Engineer: An aspartate stands out at this site, a negative charge on a helix otherwise rich in leucine, methionine and threonine. The target is acyl-coenzyme A thioesterase 13 from Macrostomum lignano: VACTKNTCTVELAIDTEHANTYGTLHGGLTASLVDTMTTMALVANNSPPGVSVELSVSYMRPAAVGSTLLIHSEIVKLGKSMAFLTSEFRDKESGKLIATGKHIKHL

The starting design is a 94-residue minibinder: SGRLRNLLLQNMYILVKALNEGDPDVDIEGTKEYSQAVKLLKEYGLDAEEFERDVDAIQQMKKNGTDKEETFDKIFEVFYKHRMRFLVADLKRN

Analyst: That aspartate is the target's D35, and the binder meets the surrounding surface with helices 1 and 4. Every structure and binding effect here is computed, not measured. Each candidate is compared with the parent, the best design so far.

Engineer: The binder's N6, in helix 1, has no steady target contact. Would N6H help or hurt?

Analyst: Neither, the predictions say. Histidine finds no lasting partner either, which probably explains the indifference.

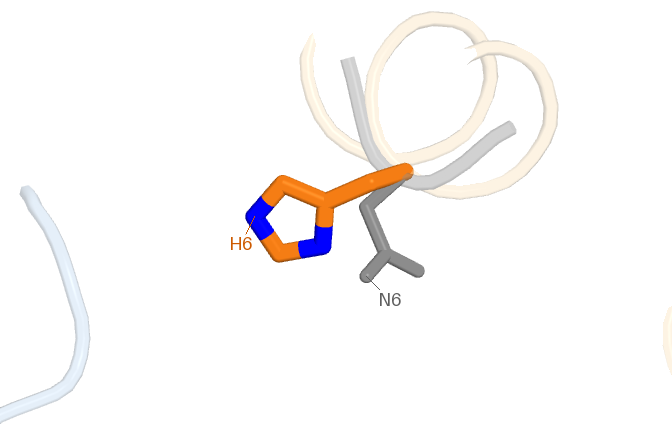
N6H, with no target residue close enough to draw; close-ups show the old side chain gray, the new one orange and target residues blue. Only one of the repeated predictions is pictured each time, with dashes for its possible hydrogen bonds; the text goes by what most predictions agree on, which may be fewer bonds.

Engineer: R83, in helix 4, forms a salt bridge with the target's D35, and hydrogen-bonds to and packs against T36. What is the expected effect of R83K?

Analyst: Much weaker predicted binding, with no reliable pose. Lysine may bring a charge into the interface without reproducing arginine's hydrogen-bond geometry.

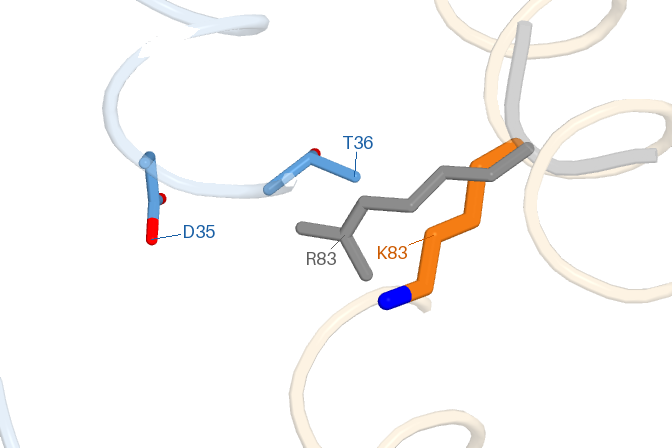
R83K with target residues D35 and T36.

Engineer: One turn along, L87 rests against the target's L29 and S32. Does L87H damage the interface?

Analyst: Yes, binding likely suffers badly. The binder cannot be placed confidently. A polar, rigid ring is presumably a poor substitute for leucine on this largely nonpolar patch.

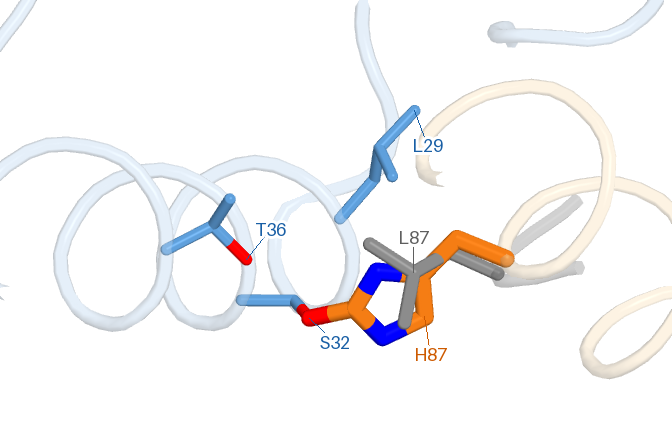
L87H with target residues L29, S32 and T36.

Engineer: E77, also in helix 4, only grazes the target's V1. Would E77Y help or hurt?

Analyst: It is predicted to hurt. Tyrosine makes no steady contact, and the binder's Y13, K17 and F76 each lose an interaction. The bulky ring may shift how the binder sits.

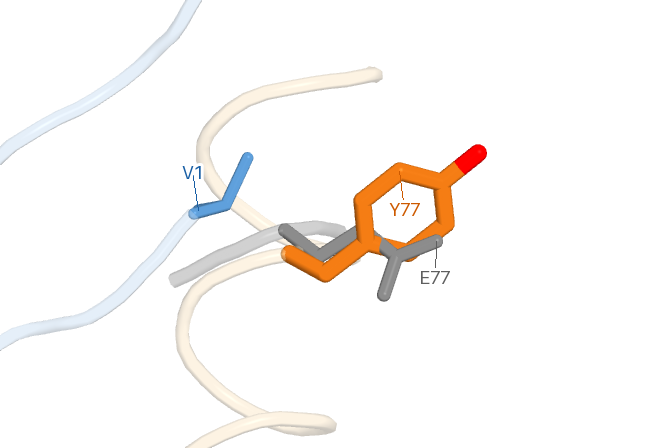
E77Y with target residue V1.

Engineer: L91, late in helix 4, leans on the target's H26. What should L91R do?

Analyst: It is expected to diminish binding. Arginine keeps that packing and adds a hydrogen bond to H26. Other contacts appear too, while the binder's Y13 loses its bond to the D35 backbone. The contacts don't readily explain the decline.

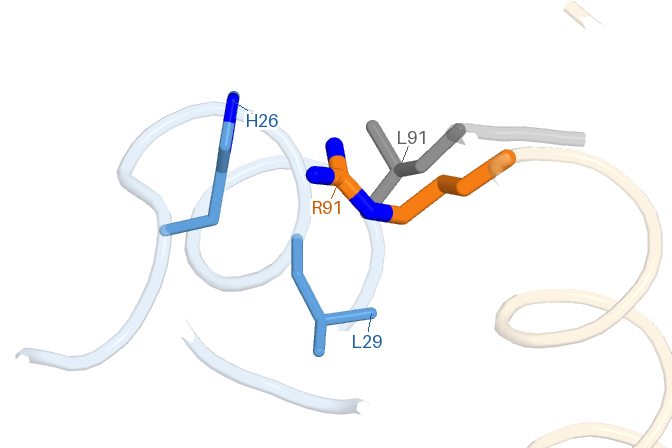
L91R with target residues H26 and L29.

Engineer: D73, in helix 4, brushes the target's V1 and C3. Is D73E harmful?

Analyst: No, it likely benefits binding, and this candidate becomes the parent. The longer glutamate also skims A2, while the binder's N20 loses its hydrogen bond to N46. Extra reach may suit the target's N-terminus, but such light contacts leave the reason unclear.

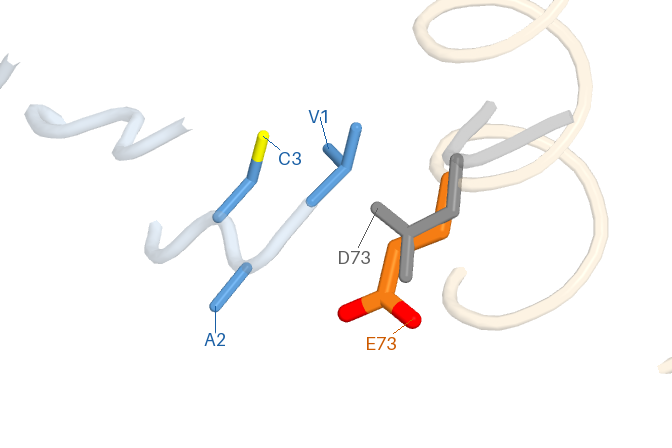
D73E with target residues V1, A2 and C3.

Engineer: Y80, in the middle of helix 4, packs against the target's V10 and M37. Would Y80S help or hurt?

Analyst: Hurt, and heavily, in the prediction. No dependable pose emerges. Serine is probably too small and polar to cover the hydrophobic surface beneath the ring.

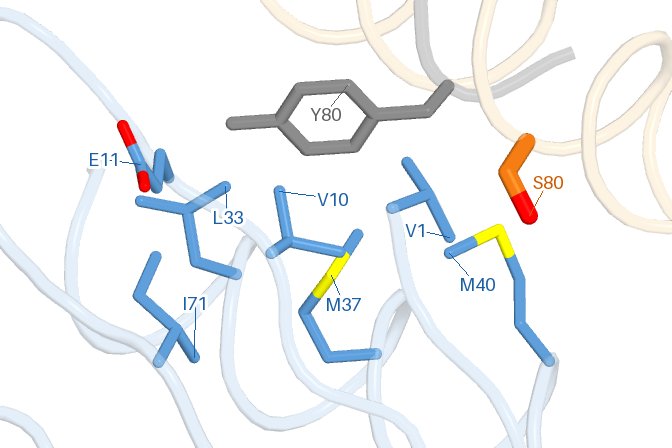
Y80S with target residues including V10, L33, M37 and M40.

Engineer: In this parent, E77 lies against the target's V1. What do you expect from E77W?

Analyst: A large drop in predicted binding, even though tryptophan touches both V1 and V10. Taken with tyrosine, that suggests this edge position tolerates big aromatic rings poorly, or misses its negative charge.

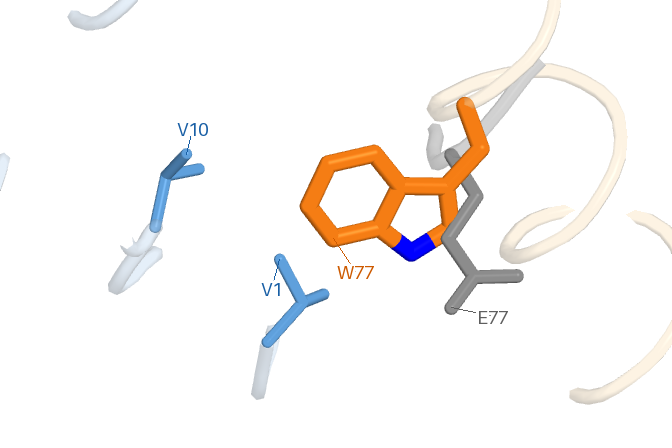
E77W with target residues V1 and V10.

Engineer: Back to L87, against the target's L29 and S32. Does L87Q damage the interface?

Analyst: Yes, binding likely suffers severely. Glutamine keeps both contacts and hydrogen-bonds to S32. Some packing appears elsewhere, but the binder's R83 loses its salt bridge and Y13 its bond to the D35 backbone. As with histidine, burying a polar group here may cost more than it returns.

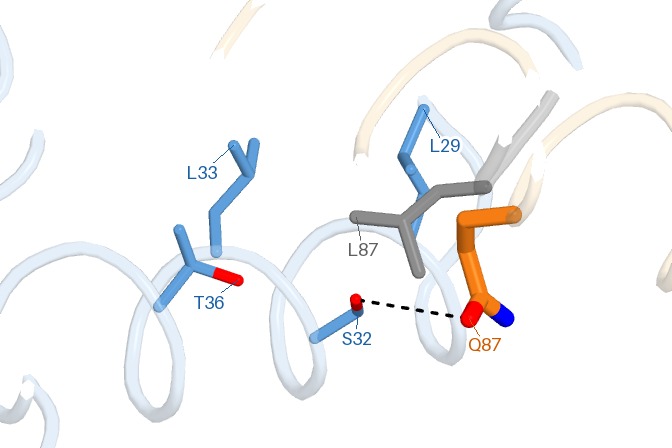
L87Q with target residues L29, S32, L33 and T36.

Engineer: Y13, in helix 1, hydrogen-bonds to the target's D35 and the T36 backbone, and packs against T36, T39, M40 and P49. Would Y13L help or hurt?

Analyst: Neither, really, as modelled, so the parent stays. Leucine sits against T39, V43 and P49. The hydrogen bonds go, as does R83's salt bridge, which suggests that nonpolar packing matters more here than that polar network.

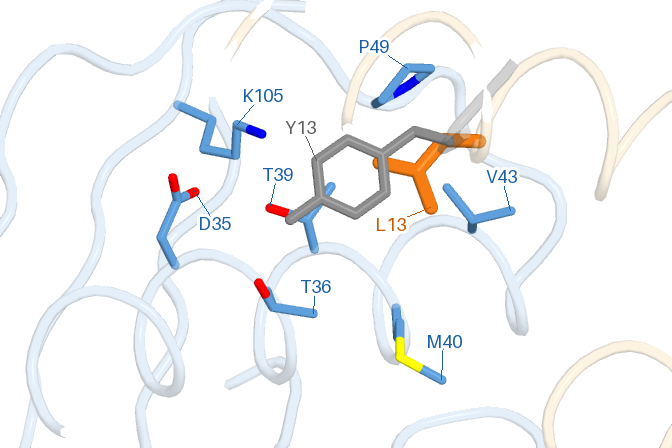
Y13L with target residues including D35, T39, V43 and P49.

Engineer: R83 still bridges to the target's D35 and engages T36. What is the expected effect of R83L?

Analyst: It is expected to enhance binding greatly, and it joins D73E in the parent. Leucine packs against T36. The binder's R5 now forms the salt bridge with D35 and L9 reaches T36, while Y13 gives up its bonds to D35. Position 83 seems to prefer a compact nonpolar side chain, with the aspartate paired from helix 1 instead. That also fits lysine, which keeps a charge in this spot.

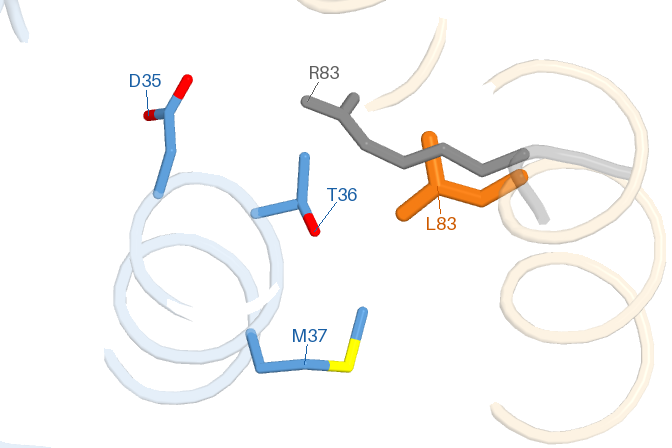
R83L with target residues D35, T36 and M37.

Engineer: The binder's D25 sits in a loop, with no lasting target contact. Does D25E do any harm?

Analyst: No, binding likely holds, and the parent is unchanged. Glutamate keeps the charge and also stays clear of the target, so there is presumably little to alter.

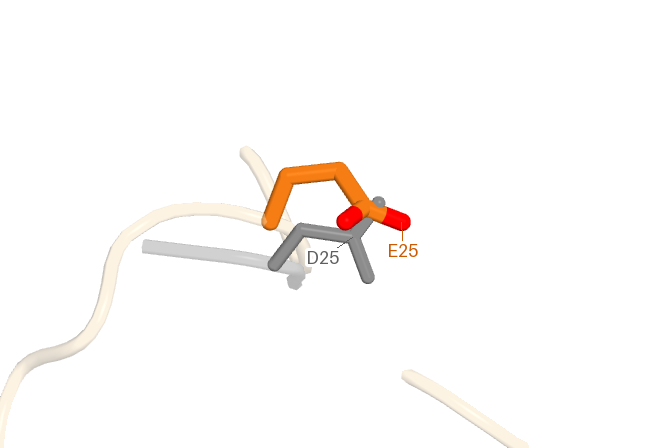
D25E, with no target residue near enough to draw.

Engineer: F76, in helix 4, packs against the target's C3, M40 and A44. Would F76V help or hurt?

Analyst: Neither, by prediction, so phenylalanine stays. Valine touches V1, C3, C8 and M40. The binder's F72 gains C8, and N20 and E73 bond to the target's backbone, while Q10, Y13 and K17 lose contacts. A small resettling may compensate for the missing ring.

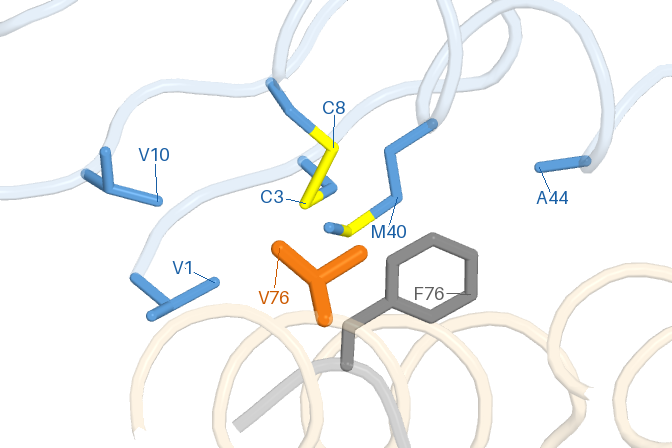
F76V with target residues including V1, C3, C8 and M40.

Engineer: Q10, in helix 1, hydrogen-bonds to the backbone of the target's G50. What should Q10E do?

Analyst: It is expected to have little effect, and is not carried forward. Glutamate cannot donate that bond and has no steady contact. With other contacts both gained and lost, the bond appears dispensable.

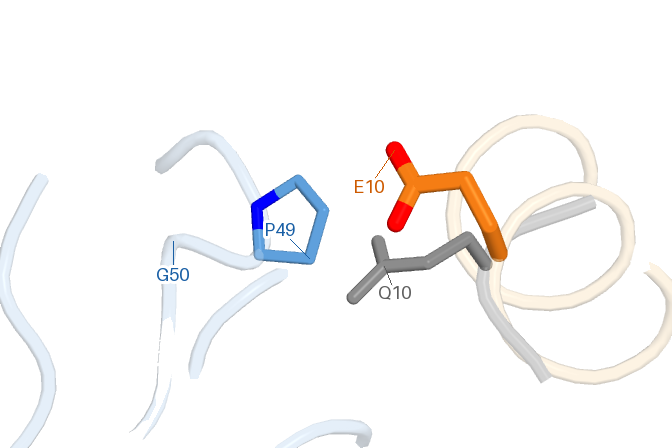
Q10E with target residues P49 and G50.

Engineer: R5, early in helix 1, now hydrogen-bonds to the target's S32 and pairs with D35. Does R5F damage the interface?

Analyst: Yes, predicted binding falls steeply. Phenylalanine makes only glancing contact with D35 and T36, and the binder's K17 comes away from V43, N46 and S47. With leucine at 83, the replacement probably leaves D35 without a charged partner.

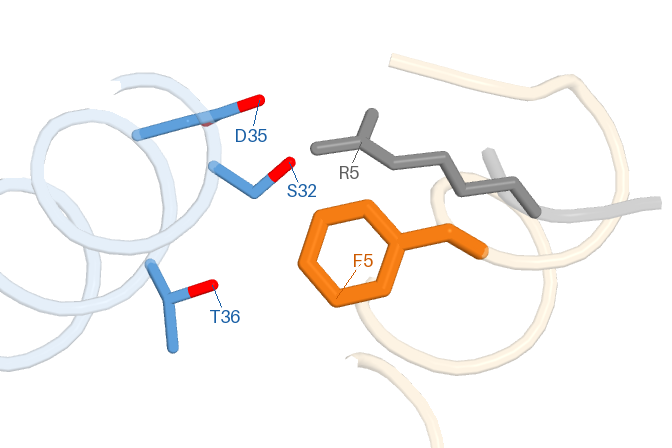
R5F with target residues S32, D35 and T36.

Engineer: E77 is only just in touch with the target's V1 in this parent. Would E77D help or hurt?

Analyst: Neither, in the model, so glutamate stays. Aspartate hydrogen-bonds to the V1 backbone, and the binder's F76 picks up V1 and C8. Staying small and acidic plausibly avoids the trouble the rings cause.

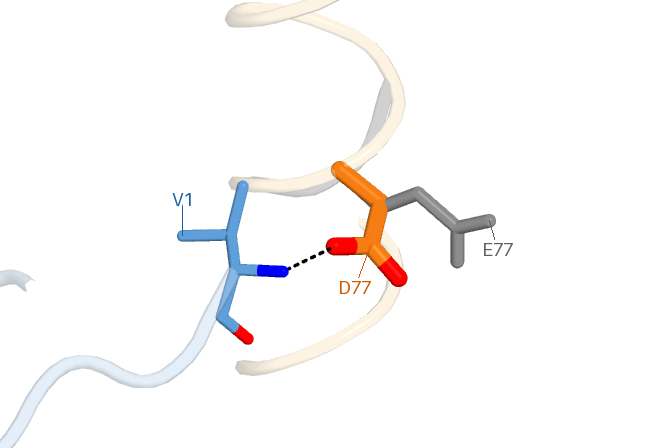
E77D with target residue V1.

Engineer: Which design comes out best overall?

Analyst: The one carrying D73E+R83L. It is predicted to bind far better than the start, with a confidently modelled interface. Its sequence is: SGRLRNLLLQNMYILVKALNEGDPDVDIEGTKEYSQAVKLLKEYGLDAEEFERDVDAIQQMKKNGTDKEETFEKIFEVFYKHLMRFLVADLKRN

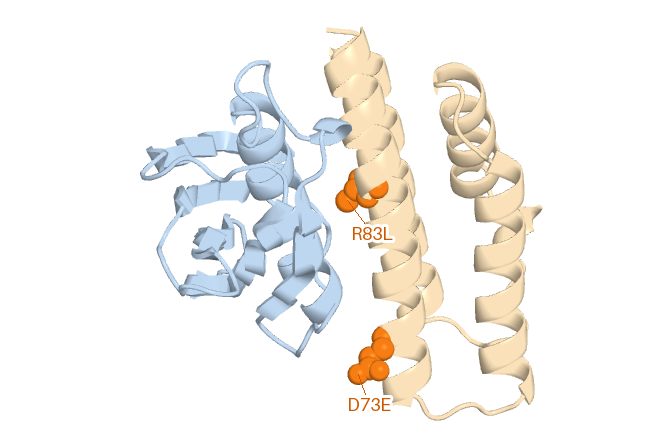
The final complex, with the target pale blue, the binder pale orange and the side chains changed by D73E+R83L as orange spheres.

Engineer: So what does this target want from a binder?

Analyst: The predictions favor a largely nonpolar face on helix 4: leucine at 83 against the target's T36, leucine at 87 against S32, L33 and T36, and a large ring at 80 over V10 and M37. Leucine at 91, on H26, beats arginine. F72, M84 and V88 extend that face but are untested.

On helix 1, they favor arginine at 5 to pair with the target's D35 once 83 is leucine. Near the target's N-terminus, glutamate is preferred to aspartate at 73, and either acid serves at 77. Positions 13 and 76 each accept the smaller hydrophobic side chain tried, while 6, 10 and 25 tolerate their modest replacements.

They disfavor lysine at 83, polar side chains at 87, serine at 80, phenylalanine at 5 and large aromatics at 77. An added hydrogen bond is no guarantee either: at both 87 and 91, one comes with weaker predicted binding.